Side-chain swaps in a nanobody against a bacterial HNH endonuclease

Our target is a bacterial HNH endonuclease, with this sequence: MSFILVKNKNNTTGKTLPTGYTSWLDFWEKSKRKKALVCERMLCKNTAEVGGHVIKSGEGNKEYILPLCKDCNHTSNIEEFKAWESDLIAVKN

We start from this nanobody, with both chains numbered sequentially: EVQLVESGGGLVQAGDSLRLSCTASGRTSGILLMAWFRQAPGKEREFVSVILLRNGTTDYADSVRGRFSISADSAKNTVYLQMNSLKPEDTAVYYCAVRGGYGSGSGYYRIDYDHWGQGTQVTVSS

Structure prediction before any mutation:
């Protein structure tokens, strides 16, 4: 169980939600077989609202989904933050 | 500071039911999650159930799903764990935990919780 640094993916236009899911949050929940409860940015006190697109720091452009609140998912949030690596779900084309 | 007091543990027979209670007192504003964990002898503390107080969303470990039910009474700052169809494998000390403001992670891991009760023993004999 380890923390890892991630950041919001600034340009998610063009990524298509896989067939069979109603949202990126739904995609995450079904993939993890868990309910998304809280925003998973470390130290955030908000509930989960969206499946946020993040990249791991130092991994180039590979995208993952992480439950976030709308504020933490906002495009103005460009800083790296800690998240549980085990709670990331890779986005595949 | 938050204080947590569990109650309702005891010795029962397989197939019986028990209801655990956990009451939070002190600085209880801002509690986001309340959860139950358990620890059997020689094992690590494991997740049992969680409730998100804001909207009532619940989840359960697979080993208890369908048998245990978590609920909250926000007027009393209390959560309950209704445990039905108890098995000897459910024997453990049951701990209440809260995430107020300084926890981290998803709510499924021990490290996600910043305040813990002292625990209540549940023993299920065959």
């Amino acid at each position: 169980m380890s923390f890892i640094l991630v950041k919001n993916k600034n340009n998610t236009t063009g990524k298509t939600l896989p067939t069979g899911y109603t949202s990126w949050l739904d995609f995450w929940e079904k993939s993890k077989r868990k309910k998304a409860l809280v925003c998973e940015r470390m130290l955030c006190k908000n509930t989960a609202e969206v499946g946020g697109h993040v990249i791991k720091s130092g991994e180039g452009n590979k995208e993952y989904i992480l439950p976030l609140c709308k504020d933490c998912n906002h495009t103005s949030n460009i800083e790296e933050f800690k998240a549980w690596e085990s709670d990331l779900i890779a986005v595949k084309n | 500071e938050v204080q947590l007091v569990e109650s309702g543990g005891g010795l029962v027979q397989a197939g019986d039911s028990l209801r655990l209670s956990c009451t939070a007192s002190g600085r209880t504003s801002g509690i986001l999650l309340m959860a139950w964990f358990r620890q059997a002898p020689g094992k690590e503390r494991e997740f049992v159930s969680v409730i998100l107080l804001r909207n009532g969303t619940t989840d359960y470990a697979d080993s208890v799903r369908g048998r245990f039910s978590i609920s909250a009474d926000s007027a009393k700052n209390t959560v309950y764990l209704q445990m039905n169809s108890l098995k000897p494998e459910d024997t453990a000390v049951y701990y209440c935990a809260v995430r107020g403001g300084y926890g981290s992670g998803s709510g499924y891991y021990r490290i996600d919780y910043d305040h813990w009760g002292q625990g209540t023993q549940v023993t299920v004999s065959s």

All the structures and effects that follow are predicted by models, and none has been checked by experiment.

We begin with R54->K/S106->N in the binder. R54, in CDR2, rests against target T47, while S106, in CDR3, only grazes a patch that includes target E40 and D87. The pair is expected to enhance affinity, so it becomes the reference, the design we build on and compare against. K54 hardly reaches T47, but N106 meets both acidic residues and hydrogen-bonds to D87. The longer amide may explain the gain, though the swaps come together.

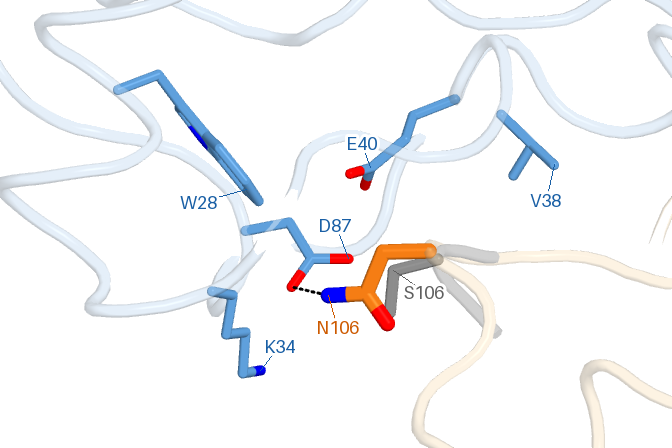
S106->N near target W28, K34, V38, E40 and D87, with the old side chain gray, the new one orange and target residues blue. The close-ups each come from a single predicted structure, whose polar contacts are dashed; only those that persist from model to model count as bonds in the text.

Next comes D59->K/Y109->R. Binder D59 lies against target K35 and hydrogen-bonds to its backbone; binder Y109 touches target M1 and bonds to K34. This step is expected to reduce affinity sharply, and the reference stays. No reliable binding arrangement emerges, plausibly because both swaps bring positive charge toward target lysines.

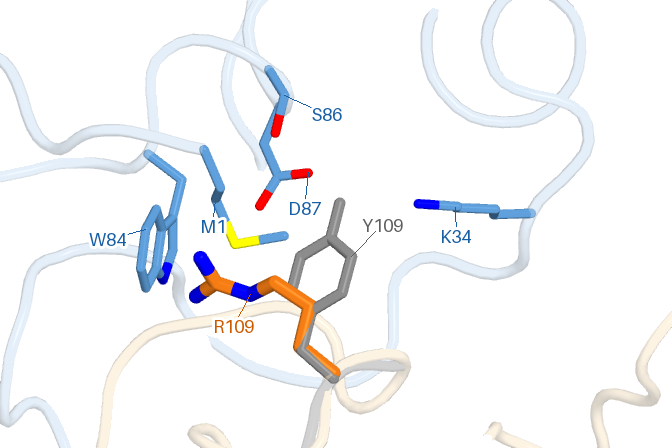
Y109->R, overlaid on the reference pose, with target M1, K34, W84, S86 and D87.

Now take Y108->D/D112->L. Binder Y108 sits against target K34 and L37 and hydrogen-bonds to the K35 backbone, whereas binder D112 has no consistent partner. We expect greatly reduced affinity and keep neither swap. The binder cannot be placed with confidence. Losing the well-connected aromatic ring is the likelier cause, though the leucine may contribute.

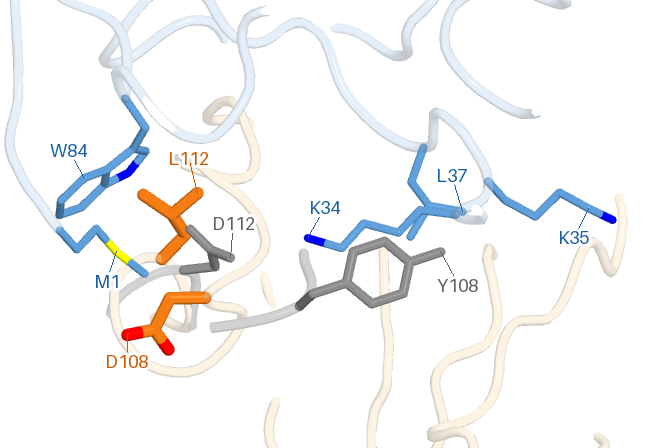
Y108->D/D112->L, overlaid on the reference pose, with target M1, K34, K35, L37 and W84.

With D59->E/I111->G, we lengthen the acid that holds target K35 and remove a side chain that leans on target W84. The combination is expected to reduce affinity and is set aside. E59 still touches K35 but loses the backbone bond, and G111 makes no lasting contact. The backbone of binder T58 picks up a bond to K35, while binder N106 stops packing against target D87. Acid length, hydrophobic contact or both may matter.

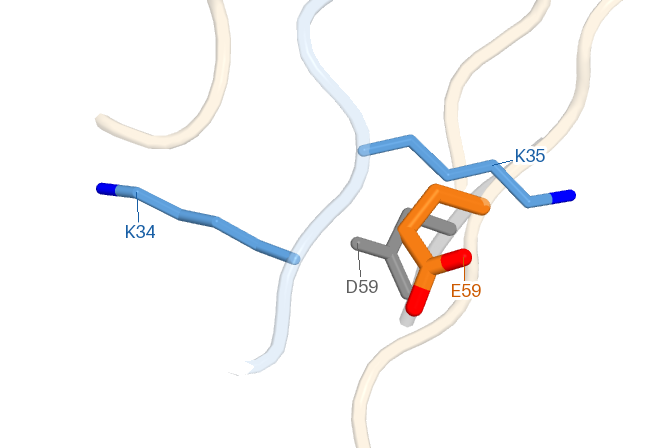
D59->E beside target K34 and K35.

In R99->F/S104->M, the outgoing residues touch target V38 and M42, respectively. Expected affinity is about unchanged, so the reference stands. F99 keeps the V38 contact, and M104 reaches target F3, M42 and K82, with its backbone bonding to W84. Binder Y109, however, loses its bond to target K34, so gains and losses may cancel.

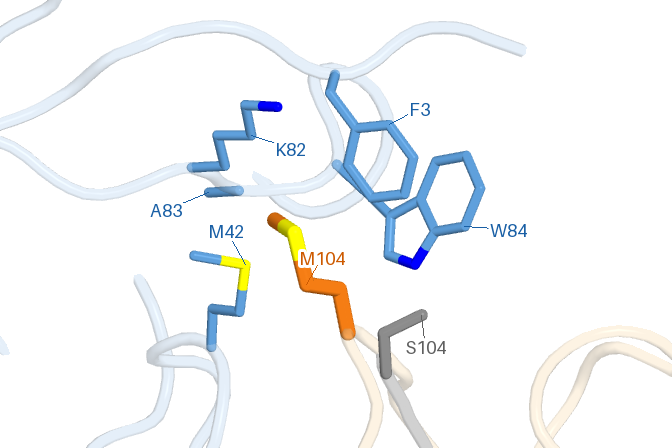
S104->M among target F3, M42, K82, A83 and W84.

The swap L52->V shortens a CDR2 side chain that lies against target L37 and T47. It is expected to enhance affinity, and we carry it forward. Valine keeps both partners, while binder L33 loses target L37 and binder Y109 loses its bond to target K34. Perhaps the smaller residue fits more easily, but the contacts do not explain the gain.

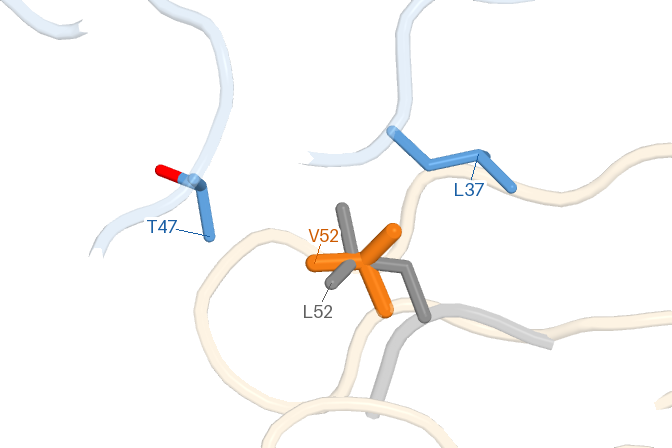
L52->V beside target L37 and T47.

Consider L32->E/D59->Y. Binder L32, in CDR1, touches target V38, and binder D59 still holds the backbone of target K35. A large reduction in affinity is expected, and we drop the pair. The modelled binder finds no dependable position. A charge beside hydrophobic V38 could be costly, as could a bulky ring replacing the small acid beside K35.

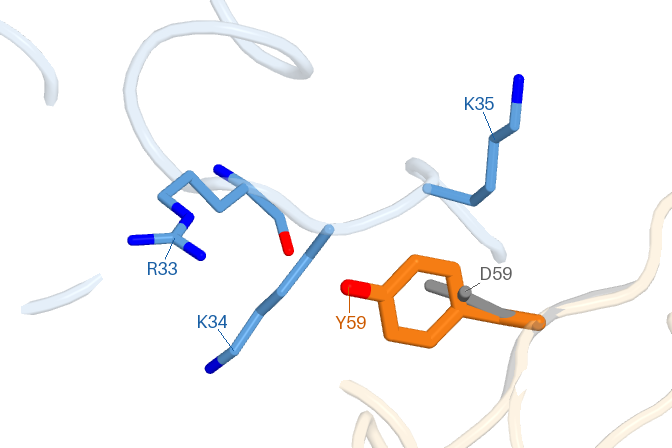
D59->Y, overlaid on the reference pose, with target R33, K34 and K35.

What about Y102->K? This CDR3 tyrosine touches target K45 and hydrogen-bonds to it. The swap is expected to leave affinity much the same, and we retain tyrosine. Lysine finds no regular partner, which suggests that the K45 contact is worth little in this reference.

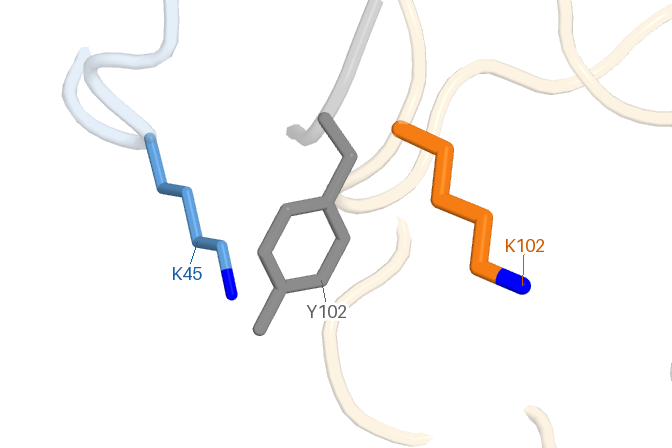
Y102->K beside target K45.

Further along CDR3 we have S104->F/G105->T. The serine touches target M42, and the glycine just brushes target V38 and W84. Together the swaps are expected to enhance affinity, giving us a new reference. F104 settles against target L43, and T105 against target F3 and W84. Their binder neighbors respond too: Y102 reaches L43, G103 forms a backbone-to-backbone hydrogen bond with it, and R99 bonds to the backbone of target C44. The added ring and threonine methyl may seat the whole loop on this hydrophobic surface, though we cannot divide the credit.

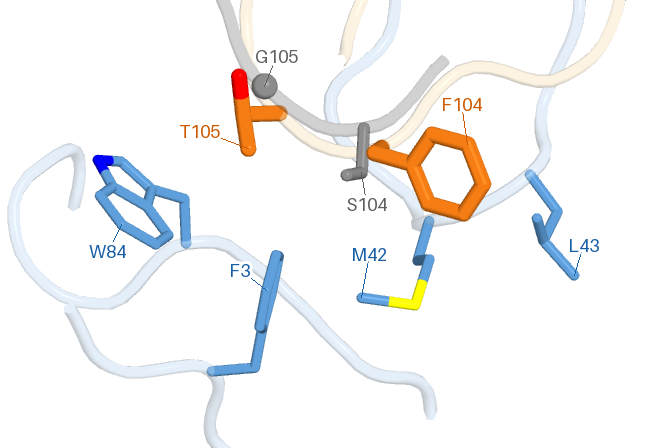
S104->F/G105->T with target F3, M42, L43 and W84.

With Y108->R, we replace only the tyrosine that contacts target K34, L37 and the K35 backbone. This is expected to reduce affinity severely, so tyrosine stays. No convincing complex is predicted. Arginine probably cannot reproduce the ring's packing, and it puts positive charge beside the lysines.

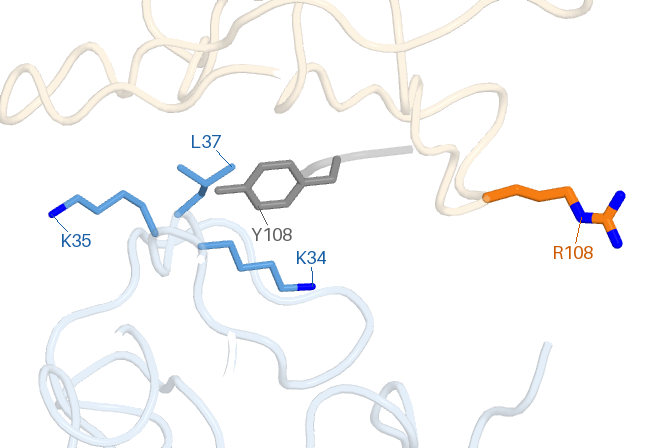
Y108->R, overlaid on the reference pose, with target K34, K35 and L37.

The step N106->S/Y108->N changes that same tyrosine along with the asparagine that meets target E40 and D87. Expected affinity falls steeply, and both swaps are discarded. The binder's placement is uncertain. Since the starting design has a defined pose with S106, suspicion falls on position 108, where even a neutral replacement seems unable to stand in for the ring.

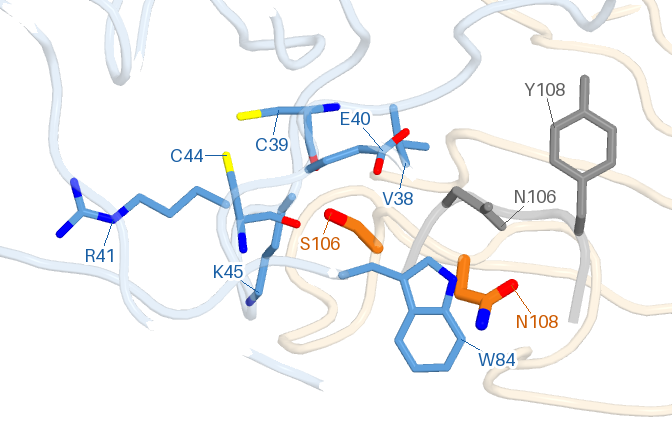
N106->S/Y108->N, overlaid on the reference pose, with target residues including V38, E40 and W84.

We turn to L32->T/F104->Q. In this reference, binder L32 rests on target N46 and T47, and binder F104 on target L43. The pair is expected to reduce affinity and is not kept. T32 only skims target K45, while Q104 leaves L43 and bonds through its backbone to target W84. Binder G103, T105 and N106 lose their contacts with target L43, F3 and E40, respectively. Trading hydrophobic bulk for polar groups appears to loosen both loops.

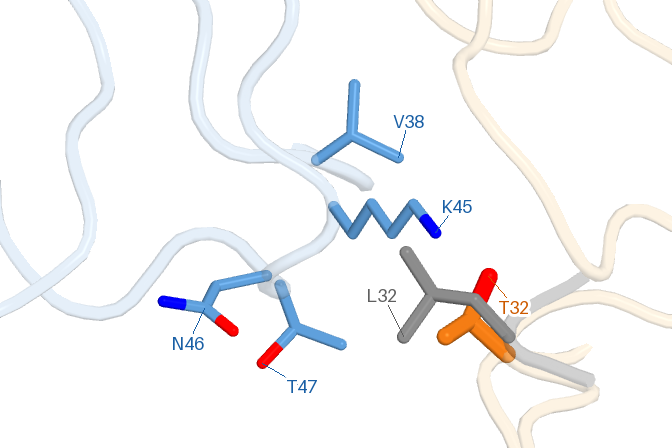
L32->T near target V38, K45, N46 and T47.

Then there is R99->I. The arginine lies along target V38 and hydrogen-bonds to the backbone of C44. On its own, this swap is expected to reduce affinity greatly, and arginine remains. We get no trustworthy pose. Phenylalanine seemed tolerated here in an earlier pair, so the trouble may be isoleucine's short, branched shape as much as the missing bond.

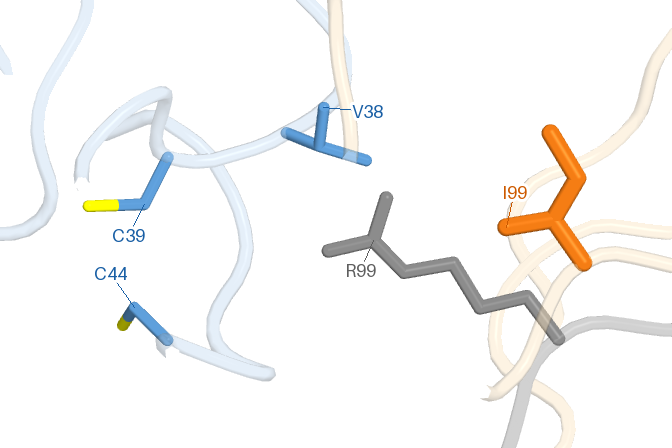
R99->I with target V38, C39 and C44.

In R99->V/Y102->I, the same arginine changes alongside the tyrosine that now spans target L43 and K45. We expect much lower affinity, and the reference holds. V99 has no stable contact, and I102 keeps only L43. Binder G103 and F104 both let go of L43, and binder L32 leaves target T47. This fits a need for reach at position 99, although both swaps could contribute.

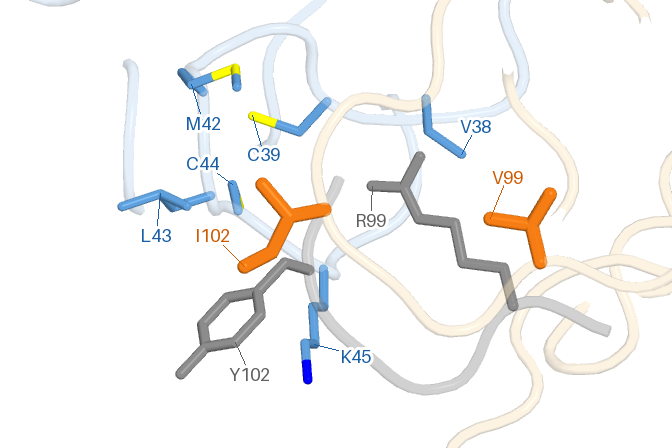
R99->V/Y102->I among target V38, C39, M42, L43, C44 and K45.

Our next step is Y102->K/T105->D. The tyrosine touches target L43 and K45, and the threonine target F3 and W84. These swaps are expected to reduce affinity drastically, and neither goes forward. No clear binding mode appears. Aspartate probably suits the aromatic patch poorly, but the lysine's earlier neutrality does not clear it, because Y102 has since gained L43.

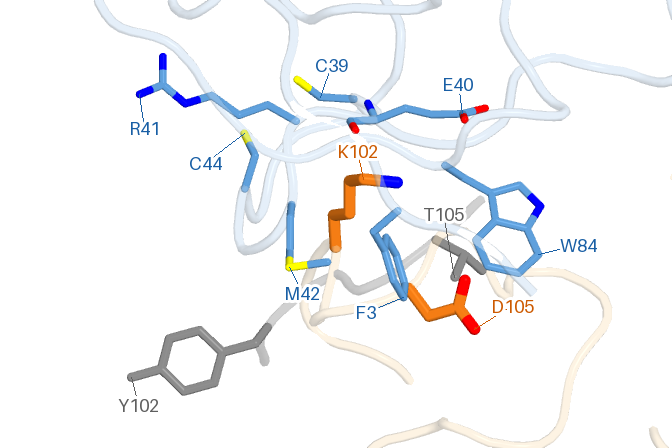
Y102->K/T105->D, overlaid on the reference pose, with target residues including F3, E40, M42 and W84.

With N106->T, we alter the residue that touches target E40 and hydrogen-bonds to D87. Reduced affinity is expected, so we keep asparagine. Threonine retains E40 but loses D87. Binder G103 and F104 come away from target L43, and binder T105 from target F3, although the F104 backbone gains a bond to target W84. The amide's reach to D87 probably helps position the loop.

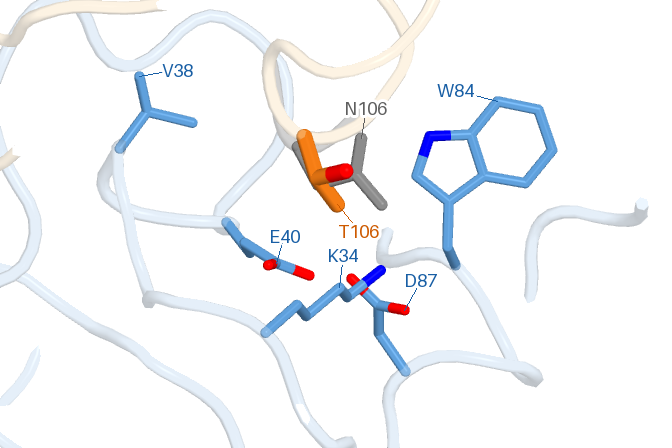
N106->T near target K34, V38, E40, W84 and D87.

Back in CDR2, T58->F enlarges a residue that scarcely meets target K35. No appreciable change in affinity is expected, and the reference is retained. Phenylalanine is just as marginal, presumably because this position offers little target surface to cover.

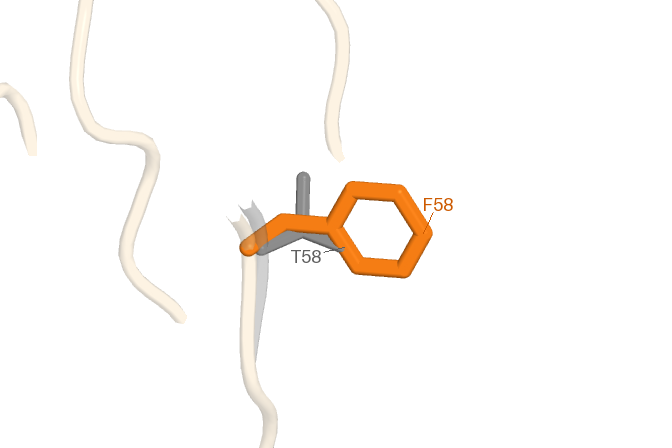
T58->F, with no target residue near enough to be drawn.

The best design overall carries L52->V/R54->K/S104->F/G105->T/S106->N. Its interface is confidently modelled, and its expected affinity is far above that of the starting nanobody.

Here is its sequence: EVQLVESGGGLVQAGDSLRLSCTASGRTSGILLMAWFRQAPGKEREFVSVIVLKNGTTDYADSVRGRFSISADSAKNTVYLQMNSLKPEDTAVYYCAVRGGYGFTNGYYRIDYDHWGQGTQVTVSS

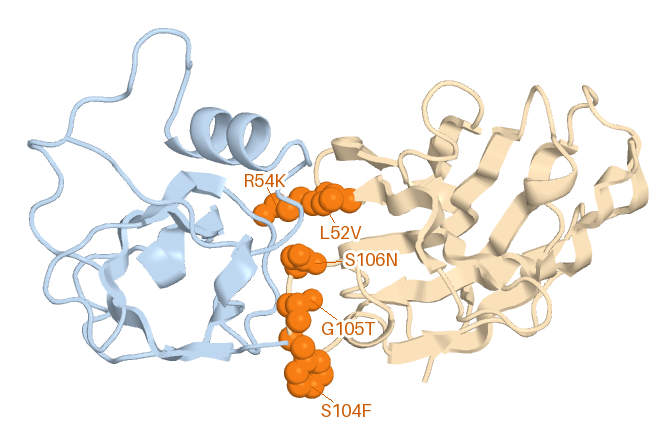
The final complex, with the target pale blue, the binder pale orange and the changed side chains as orange spheres.

So what does this target want? The predictions favor an interface carried largely by CDR3: tyrosine at binder position 108 against target K34, K35 and L37, a long arginine at 99 reaching target V38 and C44, and asparagine at 106 bonding to target D87. They also favor binder F104 and T105 as a pair, covering target L43, F3 and W84. In CDR2 they prefer a compact valine at 52 against target L37 and T47, and probably aspartate at 59 beside target K35, though that position is never changed alone.

The same predictions argue against losing the ring at binder position 108 or putting short, branched residues at 99 and 106. More tentatively, they discourage positive charge near target K34 and K35, and acidic or strongly polar replacements where the binder covers hydrophobic surface.